User: How does an antibody grip a site where acidic side chains sit beside a patch of small, mostly nonpolar ones? The target is a bacterial PqqD family protein.

Target: MAERTQPNKICRPREDLGIERIEDDLLILDKRNQKVHQLNTTASVIWANIIAGQETDGIVREIVETFDISPEVASQDVTRIVDEFCALGLLENPAEHSNH

Starting Fv, heavy and light chains: VH: EVKLHQSGAELVNPGASVKISCKAPGYTFHSRLMEWVKQRPGHGLEWIGEIDTRDGDTNYNEKFKDKATFTADTSSNTAYMQLSSLTSDDSAVYYCAKGRFLYWGQGTTVTVSS VL: DIELTQSPSSMYASLGERVTITCKASQDIYSLLNWFQQKPGKSPKTLIYHLGFLKDGVPSRFSGSGSGQDYSLIISSLEFEDMGIYYCLQLMNSPLTFGGGTKLELK

Folding the sequences together gives this model.
């Protein structure tokens, strides 16, 4: 059976991150790299949905519903922000799958 | 402030059906979901379910799947909830909500009498 | 289904007092939680959405905090207009579920 491509699949969050809230921002504490990342409202909602296990299409829908922006703009924002999370090393390679 | 307008109060007989409307403002929303909520006197809030008003796809709370039916008219920006086989337990205020509950309708009181 | 347990079910507080209302979820909801205020005869009004963000137009004396299963709504200095019933709602999983409510009355 051929392996299916998952074009909207997102890398998983690292489990060694600290999460704090200060005022209207979410802070991600990365002790491994000695960094703190401050997320605005949109990025925070995207992050929360990633750690909740949502796929890209589901995250785009939540952004559309919460912020009432077009699906096209939401998709661009989600892609950009997820790419930034990956570039910052906050997401890691997809979890190793079971062999079935 | 975004305001959803619901149809007026209903006084109905047991066993009957009622259809509640919820009209969104006439400008374009990108948000597609309309939520429905029940509140009985002295009781909390219960989620009945939601409808995607663009494609008609629905998601019902299992508790209400045999009670409520959602429809939508995209051209009028209006969502509908029909309640069937009414009993006194259906007497409540019913709300619509949009934008993942950031915006609420004013409520529709349904009273089921004998 | 995710259960939300609000505490207290009712309380009295004095003007200017700091008020804390809690909402405990039966599982992690990843801060996907809203807070509402409802006054007699009125529809619910959203105060706080996802991750404790304050909805535009809501006074800054309201704040949301918490993570995991434990969340709080805080009113830093109670005002007369803050009387009413407060509800939490989780948006993590269907069916969406509300807490049982907390009635806040003036002492």
């Amino acid at each position: 059976m051929a392996e299916r491509t998952q074009p909207n699949k997102i890398c998983r969050p690292r489990e060694d991150l600290g999460i704090e809230r200060i005022e209207d921002d979410l802070l991600i504490l990365d002790k491994r790299n000695q960094k703190v990342h401050q997320l605005n409202t949109t990025a925070s909602v995207i992050w929360a949905n990633i750690i909740a296990g949502q796929e890209t299409d589901g995250i785009v829908r939540e952004i559309v519903e919460t912020f009432d922006i077009s699906p096209e703009v939401a998709s661009q924002d989600v892609t950009r922000i997820v790419d930034e999370f990956c570039a910052l090393g906050l997401l890691e390679n997809p979890a190793e799958h079971s062999n079935h | 402030e975004v305001k959803l307008h619901q149809s007026g109060a209903e006084l109905v007989n047991p066993g009957a059906s009622v259809k509640i409307s919820c009209k969104a403002p006439g400008y374009t929303f990108h948000s597609r979901l309309m939520e429905w909520v029940k509140q009985r006197p002295g009781h909390g809030l219960e989620w009945i379910g939601e409808i995607d008003t663009r494609d008609g796809d629905t998601n019902y709370n299992e508790k209400f799947k045999d009670k409520a039916t959602f429809t939508a008219d995209t051209s009028s920006n209006t969502a509908y909830m029909q309640l069937s086989s009414l009993t006194s337990d259906d007497s409540a205020v019913y709300y619509c909500a949009k934008g993942r509950f950031l915006y609420w309708g004013q409520g529709t009181t349904v009273t089921v009498s004998s | 289904d995710i259960e939300l347990t609000q505490s207290p079910s009712s309380m009295y507080a004095s003007l200017g007092e700091r008020v804390t209302i809690t909402c405990k979820a039966s599982q992690d909801i990843y801060s996907l939680l809203n807070w509402f205020q409802q006054k007699p005869g009125k529809s619910p009004k959203t105060l706080i959405y996802h991750l404790g963000f304050l909805k535009d137009g809501v006074p800054s004396r309201f704040s949301g905090s918490g993570s995991g299963q434990d969340y709080s709504l805080i009113i830093s200095s109670l005002e007369f207009e803050d009387m009413g019933i407060y509800y939490c709602l989780q948006l993590m999983n269907s069916p969406l579920t509300f807490g049982g409510g907390t009635k806040l009355e003036l002492k």

Advisor: It has to complement the charges while fitting closely against a shallow helical surface. Here the heavy chain meets the acidic stretch around target E62, E65 and D68, and the light chain covers the helix from T41 to A52. The structures are models, and every verdict on binding is computed rather than measured. Numbering runs sequentially along each chain.

User: What does heavy D52W + light Y49D do? D52 forms a salt bridge with target R61, and framework residue Y49 rests on target T66.

Advisor: It brings a large predicted loss, with no reliable docking. Removing an ion pair and placing a carboxylate near an acidic helix could both hurt.

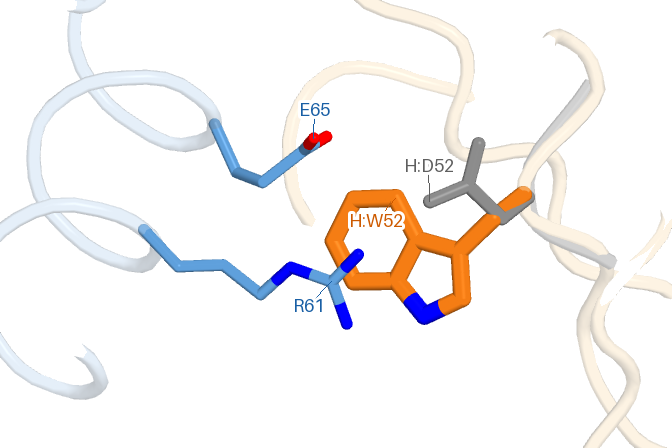
Heavy D52W near target R61 and E65, with old side chains gray, new ones orange and target residues blue. These views use one predicted model apiece and draw its polar contacts as dashes; the text goes by what most predictions agree on, which may be fewer bonds.

User: And heavy S31L + light L32P? S31 touches target E65 and hydrogen-bonds to D68 through its backbone, while L32 grazes target A48 and N49.

Advisor: This candidate ranks far lower, and its placement is uncertain. Leucine may suit the polar surroundings poorly, or proline may distort CDR-L1.

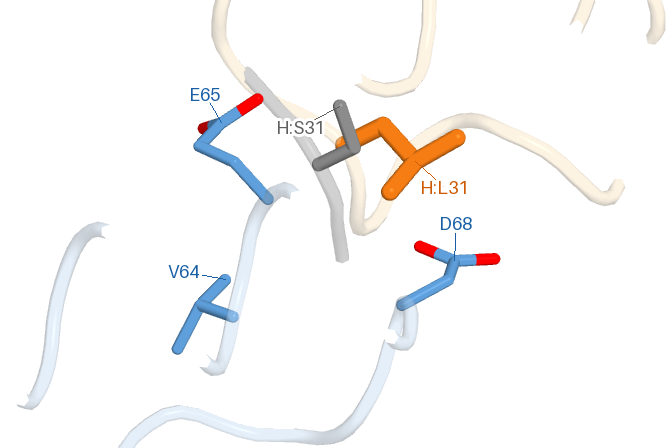
Heavy S31L beside target V64, E65 and D68.

User: What about heavy H30Y + light Y30M? H30 lies along target D68, I69 and S70, with a backbone bond to D68. Y30 covers target I51 and A52.

Advisor: The pair is computed to be strongly unfavorable, yielding no dependable complex. Each chain has a packing ring replaced, so either edit could be responsible.

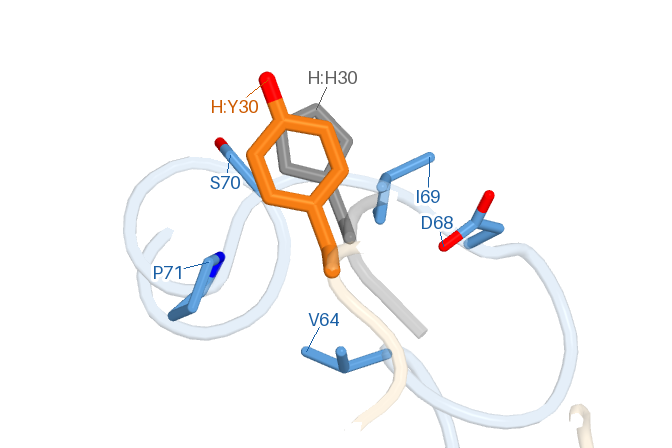
Heavy H30Y near target D68, I69 and S70.

User: Heavy L33 packs against target E65 and bonds to it by the backbone. How does heavy L33R + light Y30L fare?

Advisor: It ranks far lower, without a trustworthy pose. Arginine might be repelled by nearby target R61, and leucine lacks tyrosine's flat face.

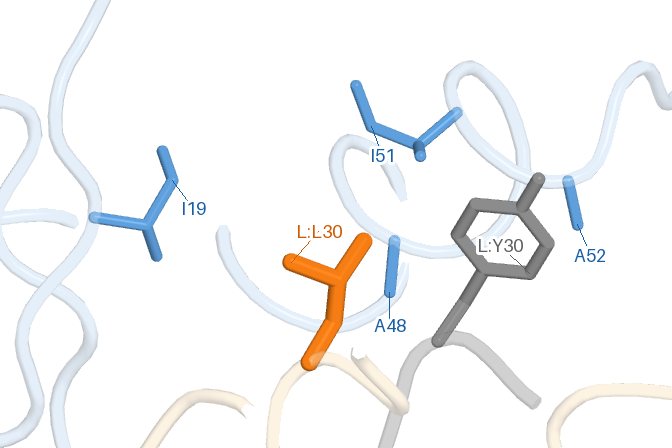
Light Y30L beside target I51 and A52.

User: Light M92, like Y30, touches target A52. What comes of light Y30F + M92Y?

Advisor: The ranking is essentially unchanged, so the starting design stays the current lead. Both new rings keep the old contacts, though light H50 leaves target V45. The hydroxyl of Y30 appears dispensable.

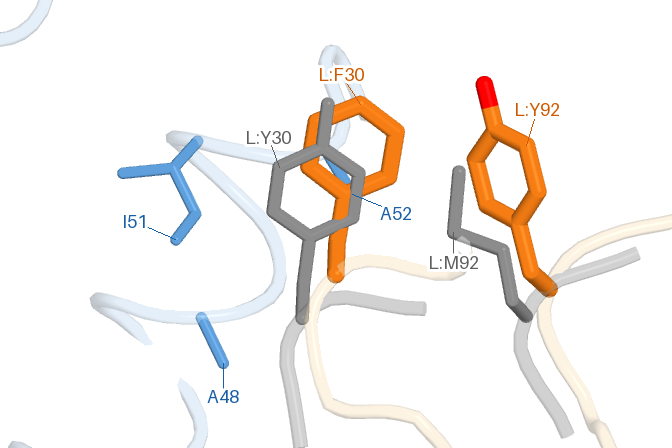
Light Y30F + M92Y with target A48, I51 and A52.

User: How about heavy R32Y + light F53S? R32 makes a backbone bond to target E65 but sits near the like charge of R61. F53 rests on target D24, T41 and S44.

Advisor: A large loss is predicted, and no convincing arrangement emerges. Any relief of repulsion may be outweighed by lost packing or lost attraction to the acidic stretch.

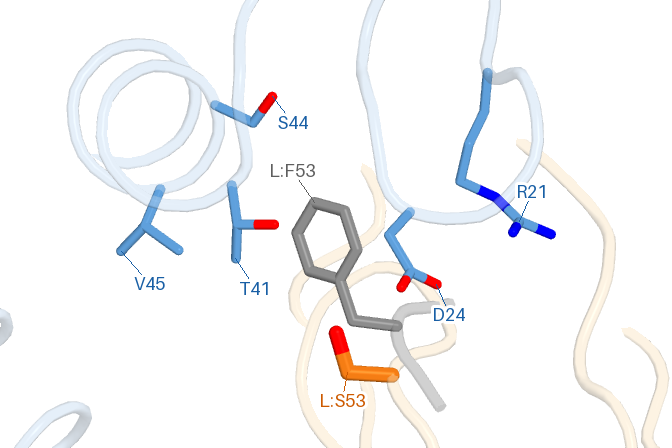
Light F53S near target D24, T41 and S44.

User: Heavy G99 only brushes target E65. What happens with heavy G99F + light F53M?

Advisor: That ranks lower. F99 reaches target D68, while M53 keeps D24 and T41 but loses S44. A nonpolar ring is plausibly a poor neighbor for a carboxylate.

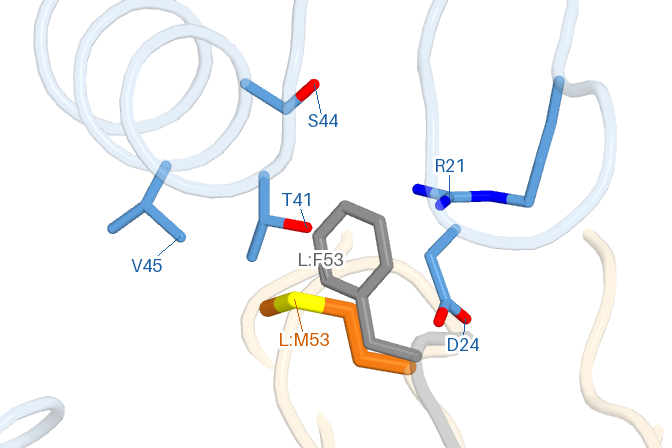
Light F53M near target D24, T41 and S44.

User: And light Y30T + L51I? Y30 spans target I51 and A52. L51 packs against target S44, V45 and A48, its backbone bonded to R21.

Advisor: The result is a predicted loss. T30 retains only A52, and I51 of the light chain merely skims R21 and A48. Both beta-branched replacements seem to cover the helix less well.

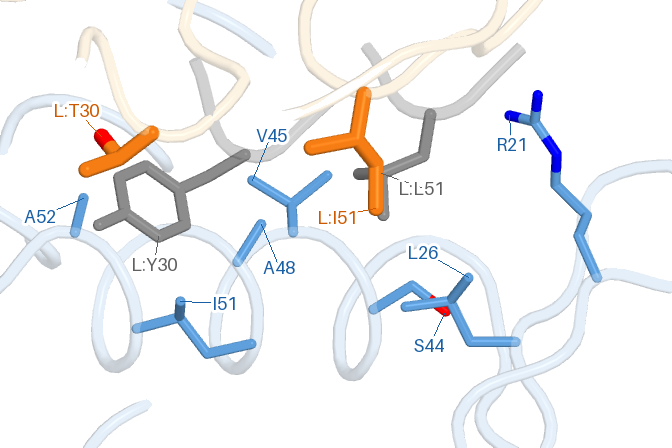
Light L51I + Y30T with target R21, A48, I51 and A52.

User: Returning to heavy S31 at target E65 and D68, and light F53 at D24, T41 and S44, what does heavy S31Q + light F53N give?

Advisor: It ranks about level. Q31 adds a hydrogen bond to the E65 backbone, heavy F29 bonds to D68, and light Y49 gains target T41 and F67. These may offset N53 touching only T41 and light L51 losing its R21 bond.

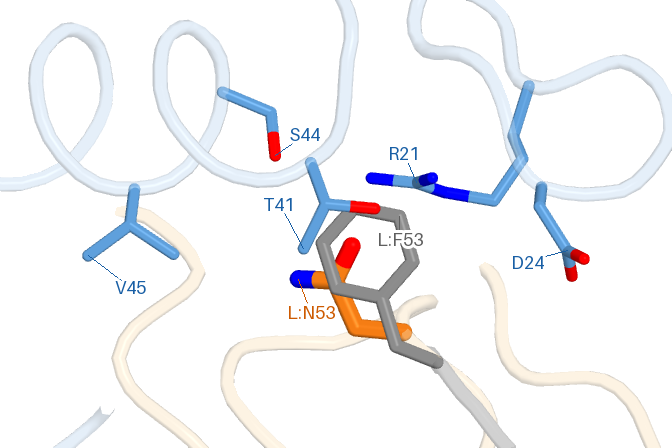
Light F53N near target D24, T41 and S44.

User: What of heavy S31H + light L32I, replacing the serine at target E65 and D68 and the leucine that grazes A48 and N49?

Advisor: This is computed to be unfavorable. H31 bonds to the E65 backbone, but its own backbone bond to D68 disappears, which may be the cost. I32 makes only glancing contacts.

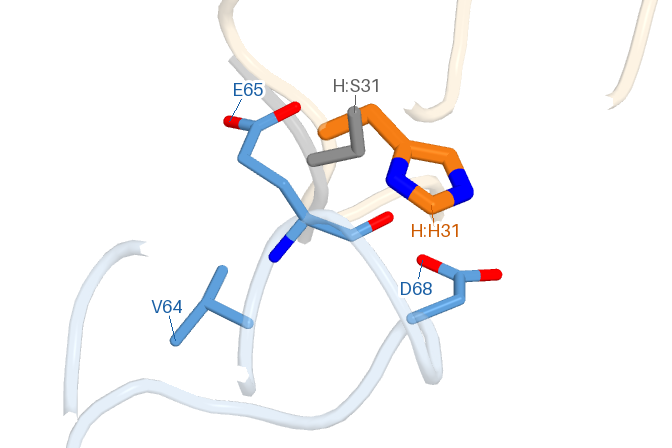
Heavy S31H beside target V64, E65 and D68.

User: Light Y49 sits on target T66, and L51 on S44, V45 and A48. How does light Y49E + L51A do?

Advisor: It ranks far lower, with no credible binding mode. Both candidates with an acid at position 49 fare this way, suggesting charge repulsion, though neither isolates that edit.

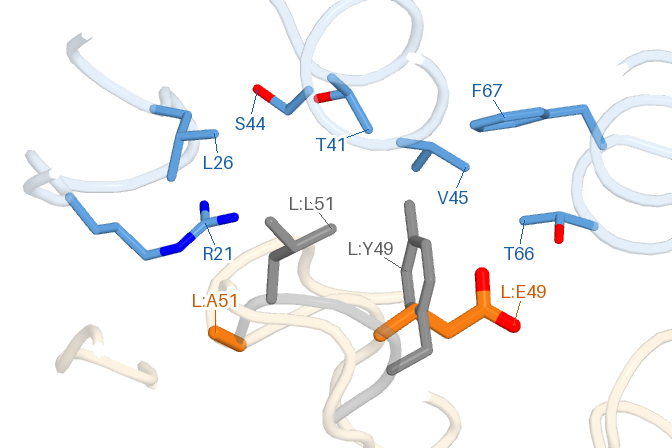
Light L51A + Y49E with target R21, S44, V45 and T66.

User: What about heavy G99R + light F53I? Again, the glycine hardly meets target E65, and the phenylalanine lies on D24, T41 and S44.

Advisor: This gives a predicted gain and becomes the current lead. R99 hydrogen-bonds to the target T66 backbone and packs against F67 and D68, while I53 rests on T41. Positive charge probably suits this acidic stretch better than phenylalanine does, but the two edits share the credit.

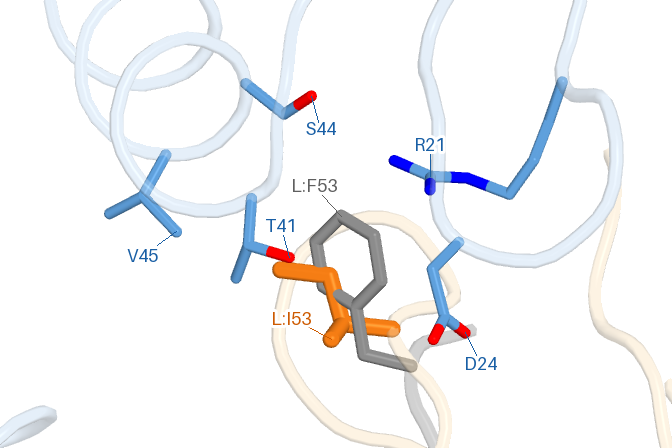
Light F53I near target D24, T41 and S44.

User: In this lead, heavy S31 and L33 both hydrogen-bond to target E65 and pack on it. What does heavy S31D + L33P do?

Advisor: The predicted loss is large, and the docking becomes unreliable. Aspartate would face two target carboxylates, and proline has no backbone NH to donate.

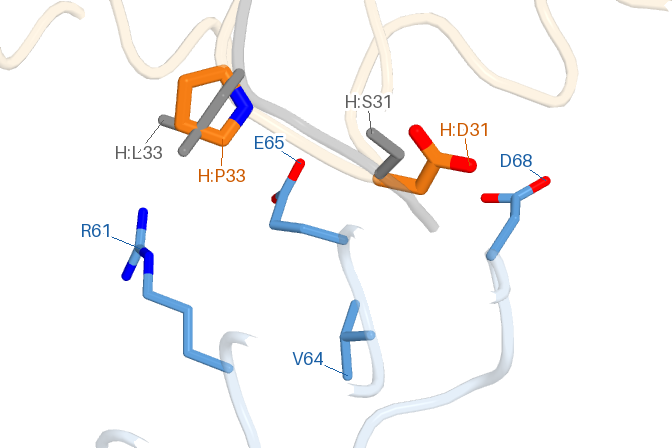
Heavy S31D + L33P near target R61, E65 and D68.

User: And heavy S31L + L33Y, at those same E65 contacts?

Advisor: That too ranks far lower, with no well-defined complex. Added bulk may keep the loop's backbone from approaching E65.

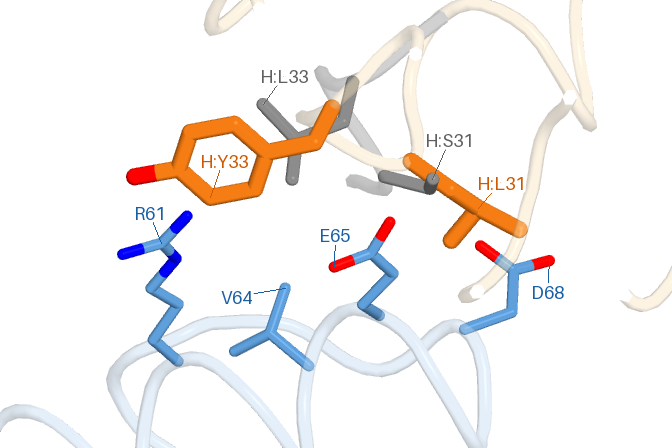
Heavy S31L + L33Y near target R61, E65 and D68.

User: Heavy D52 now has no consistent target contact, and heavy L102 just grazes target T66. What about heavy D52S + L102G?

Advisor: It ranks lower. Neither new residue steadily touches the target, so contacts explain little. Glycine might loosen CDR-H3.

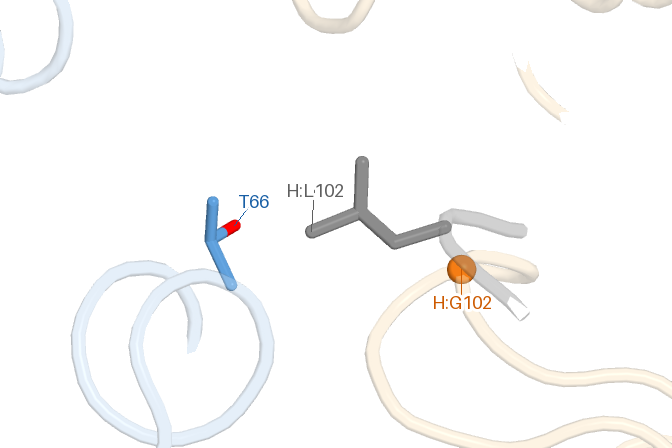
Heavy L102G near target T66.

User: How does light L32H + L51D compare? L32 skims target A48, N49 and A52. L51 now packs on target L26, S44 and A48, with its backbone bond to R21.

Advisor: It is computed to be favorable and takes over as the current lead. H32 packs against N49 and hydrogen-bonds to it, and D51 forms a salt bridge with R21. Matched polar partners apparently more than repay the lost packing.

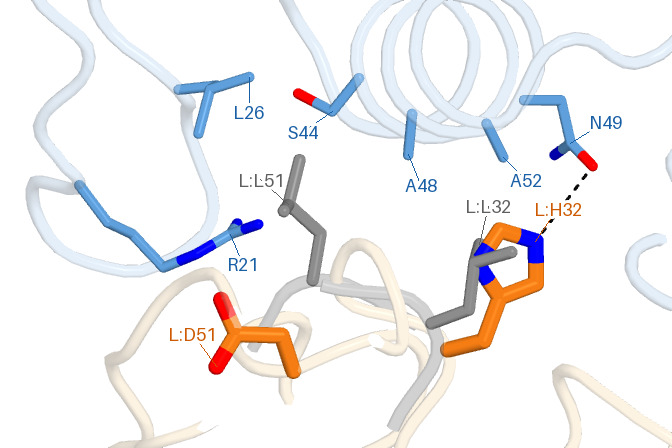
Light L32H + L51D with target R21, A48 and N49.

User: What follows from heavy L33G + light L54K? L33 still packs on target E65, and both residues make backbone bonds, L33 to E65 and L54 to D24.

Advisor: The prediction is neutral, and neither edit is kept. Both backbone bonds survive, and K54 adds a salt bridge to D24. That may balance the lost leucine packing, or both changes may matter little.

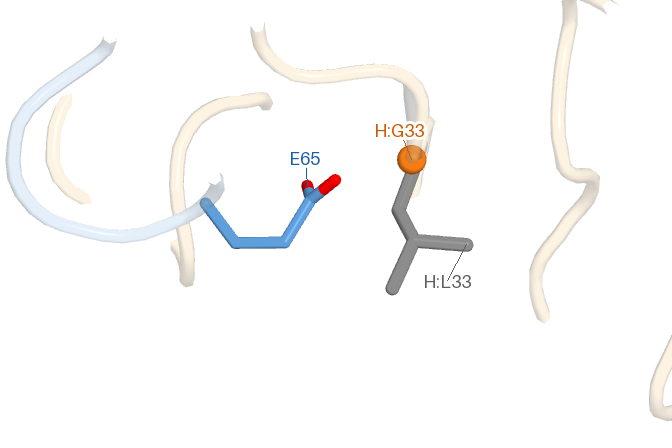
Heavy L33G beside target E65.

User: And light S31Y + D51A? This S31 hardly reaches target A48, and D51 holds the salt bridge to R21.

Advisor: It ranks higher and becomes the current lead. Y31 packs onto target L26 and A48, while A51 only brushes R21. Light H32 loses its packing on N49 but adds a bond to target E62, and heavy R100 gains packing on E62 and T66. The new ring and these shifts seem to outweigh the salt bridge. Alanine at 51 is evidently acceptable here, which casts more suspicion on Y49E earlier.

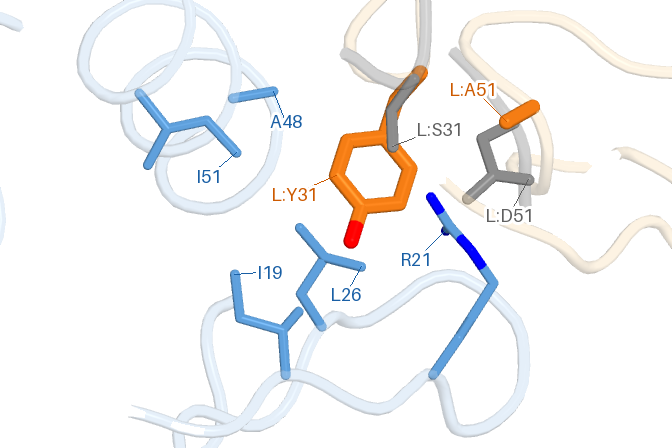
Light S31Y + D51A with target R21, L26 and A48.

User: Which design is best overall?

Advisor: That one, which ranks far above the start and has a confidently predicted interface. It carries heavy G99R and light S31Y + L32H + L51A + F53I.

Final design: VH: EVKLHQSGAELVNPGASVKISCKAPGYTFHSRLMEWVKQRPGHGLEWIGEIDTRDGDTNYNEKFKDKATFTADTSSNTAYMQLSSLTSDDSAVYYCAKRRFLYWGQGTTVTVSS VL: DIELTQSPSSMYASLGERVTITCKASQDIYYHLNWFQQKPGKSPKTLIYHAGILKDGVPSRFSGSGSGQDYSLIISSLEFEDMGIYYCLQLMNSPLTFGGGTKLELK

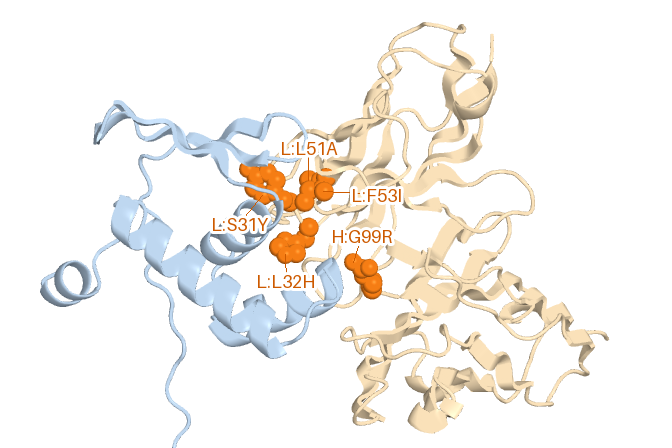
The final complex, with the target pale blue, the binder pale orange and side chains that differ from the start as orange spheres.

User: So what does this target want from a binder?

Advisor: Along target E62 to D68, the predictions favor arginines at heavy 99 and 100, with heavy 30 to 33 close enough for backbone bonds to E65 and D68. Serine or glutamine fits heavy 31, and leucine or glycine fits heavy 33.

On the light chain, they favor aromatic rings at 30 and 31 over target I51, A52, L26 and A48, a hydrogen-bonding histidine at 32 for N49 and E62, and tyrosine at 49 against T66. Light 51 can be small alongside Y31, and 53 needs no ring.

Since the edits come in pairs, individual assignments remain inferences. The predictions argue against acids at light 49 or heavy 31, proline at light 32 or heavy 33, larger side chains at heavy 33, and losing the ring at light 30.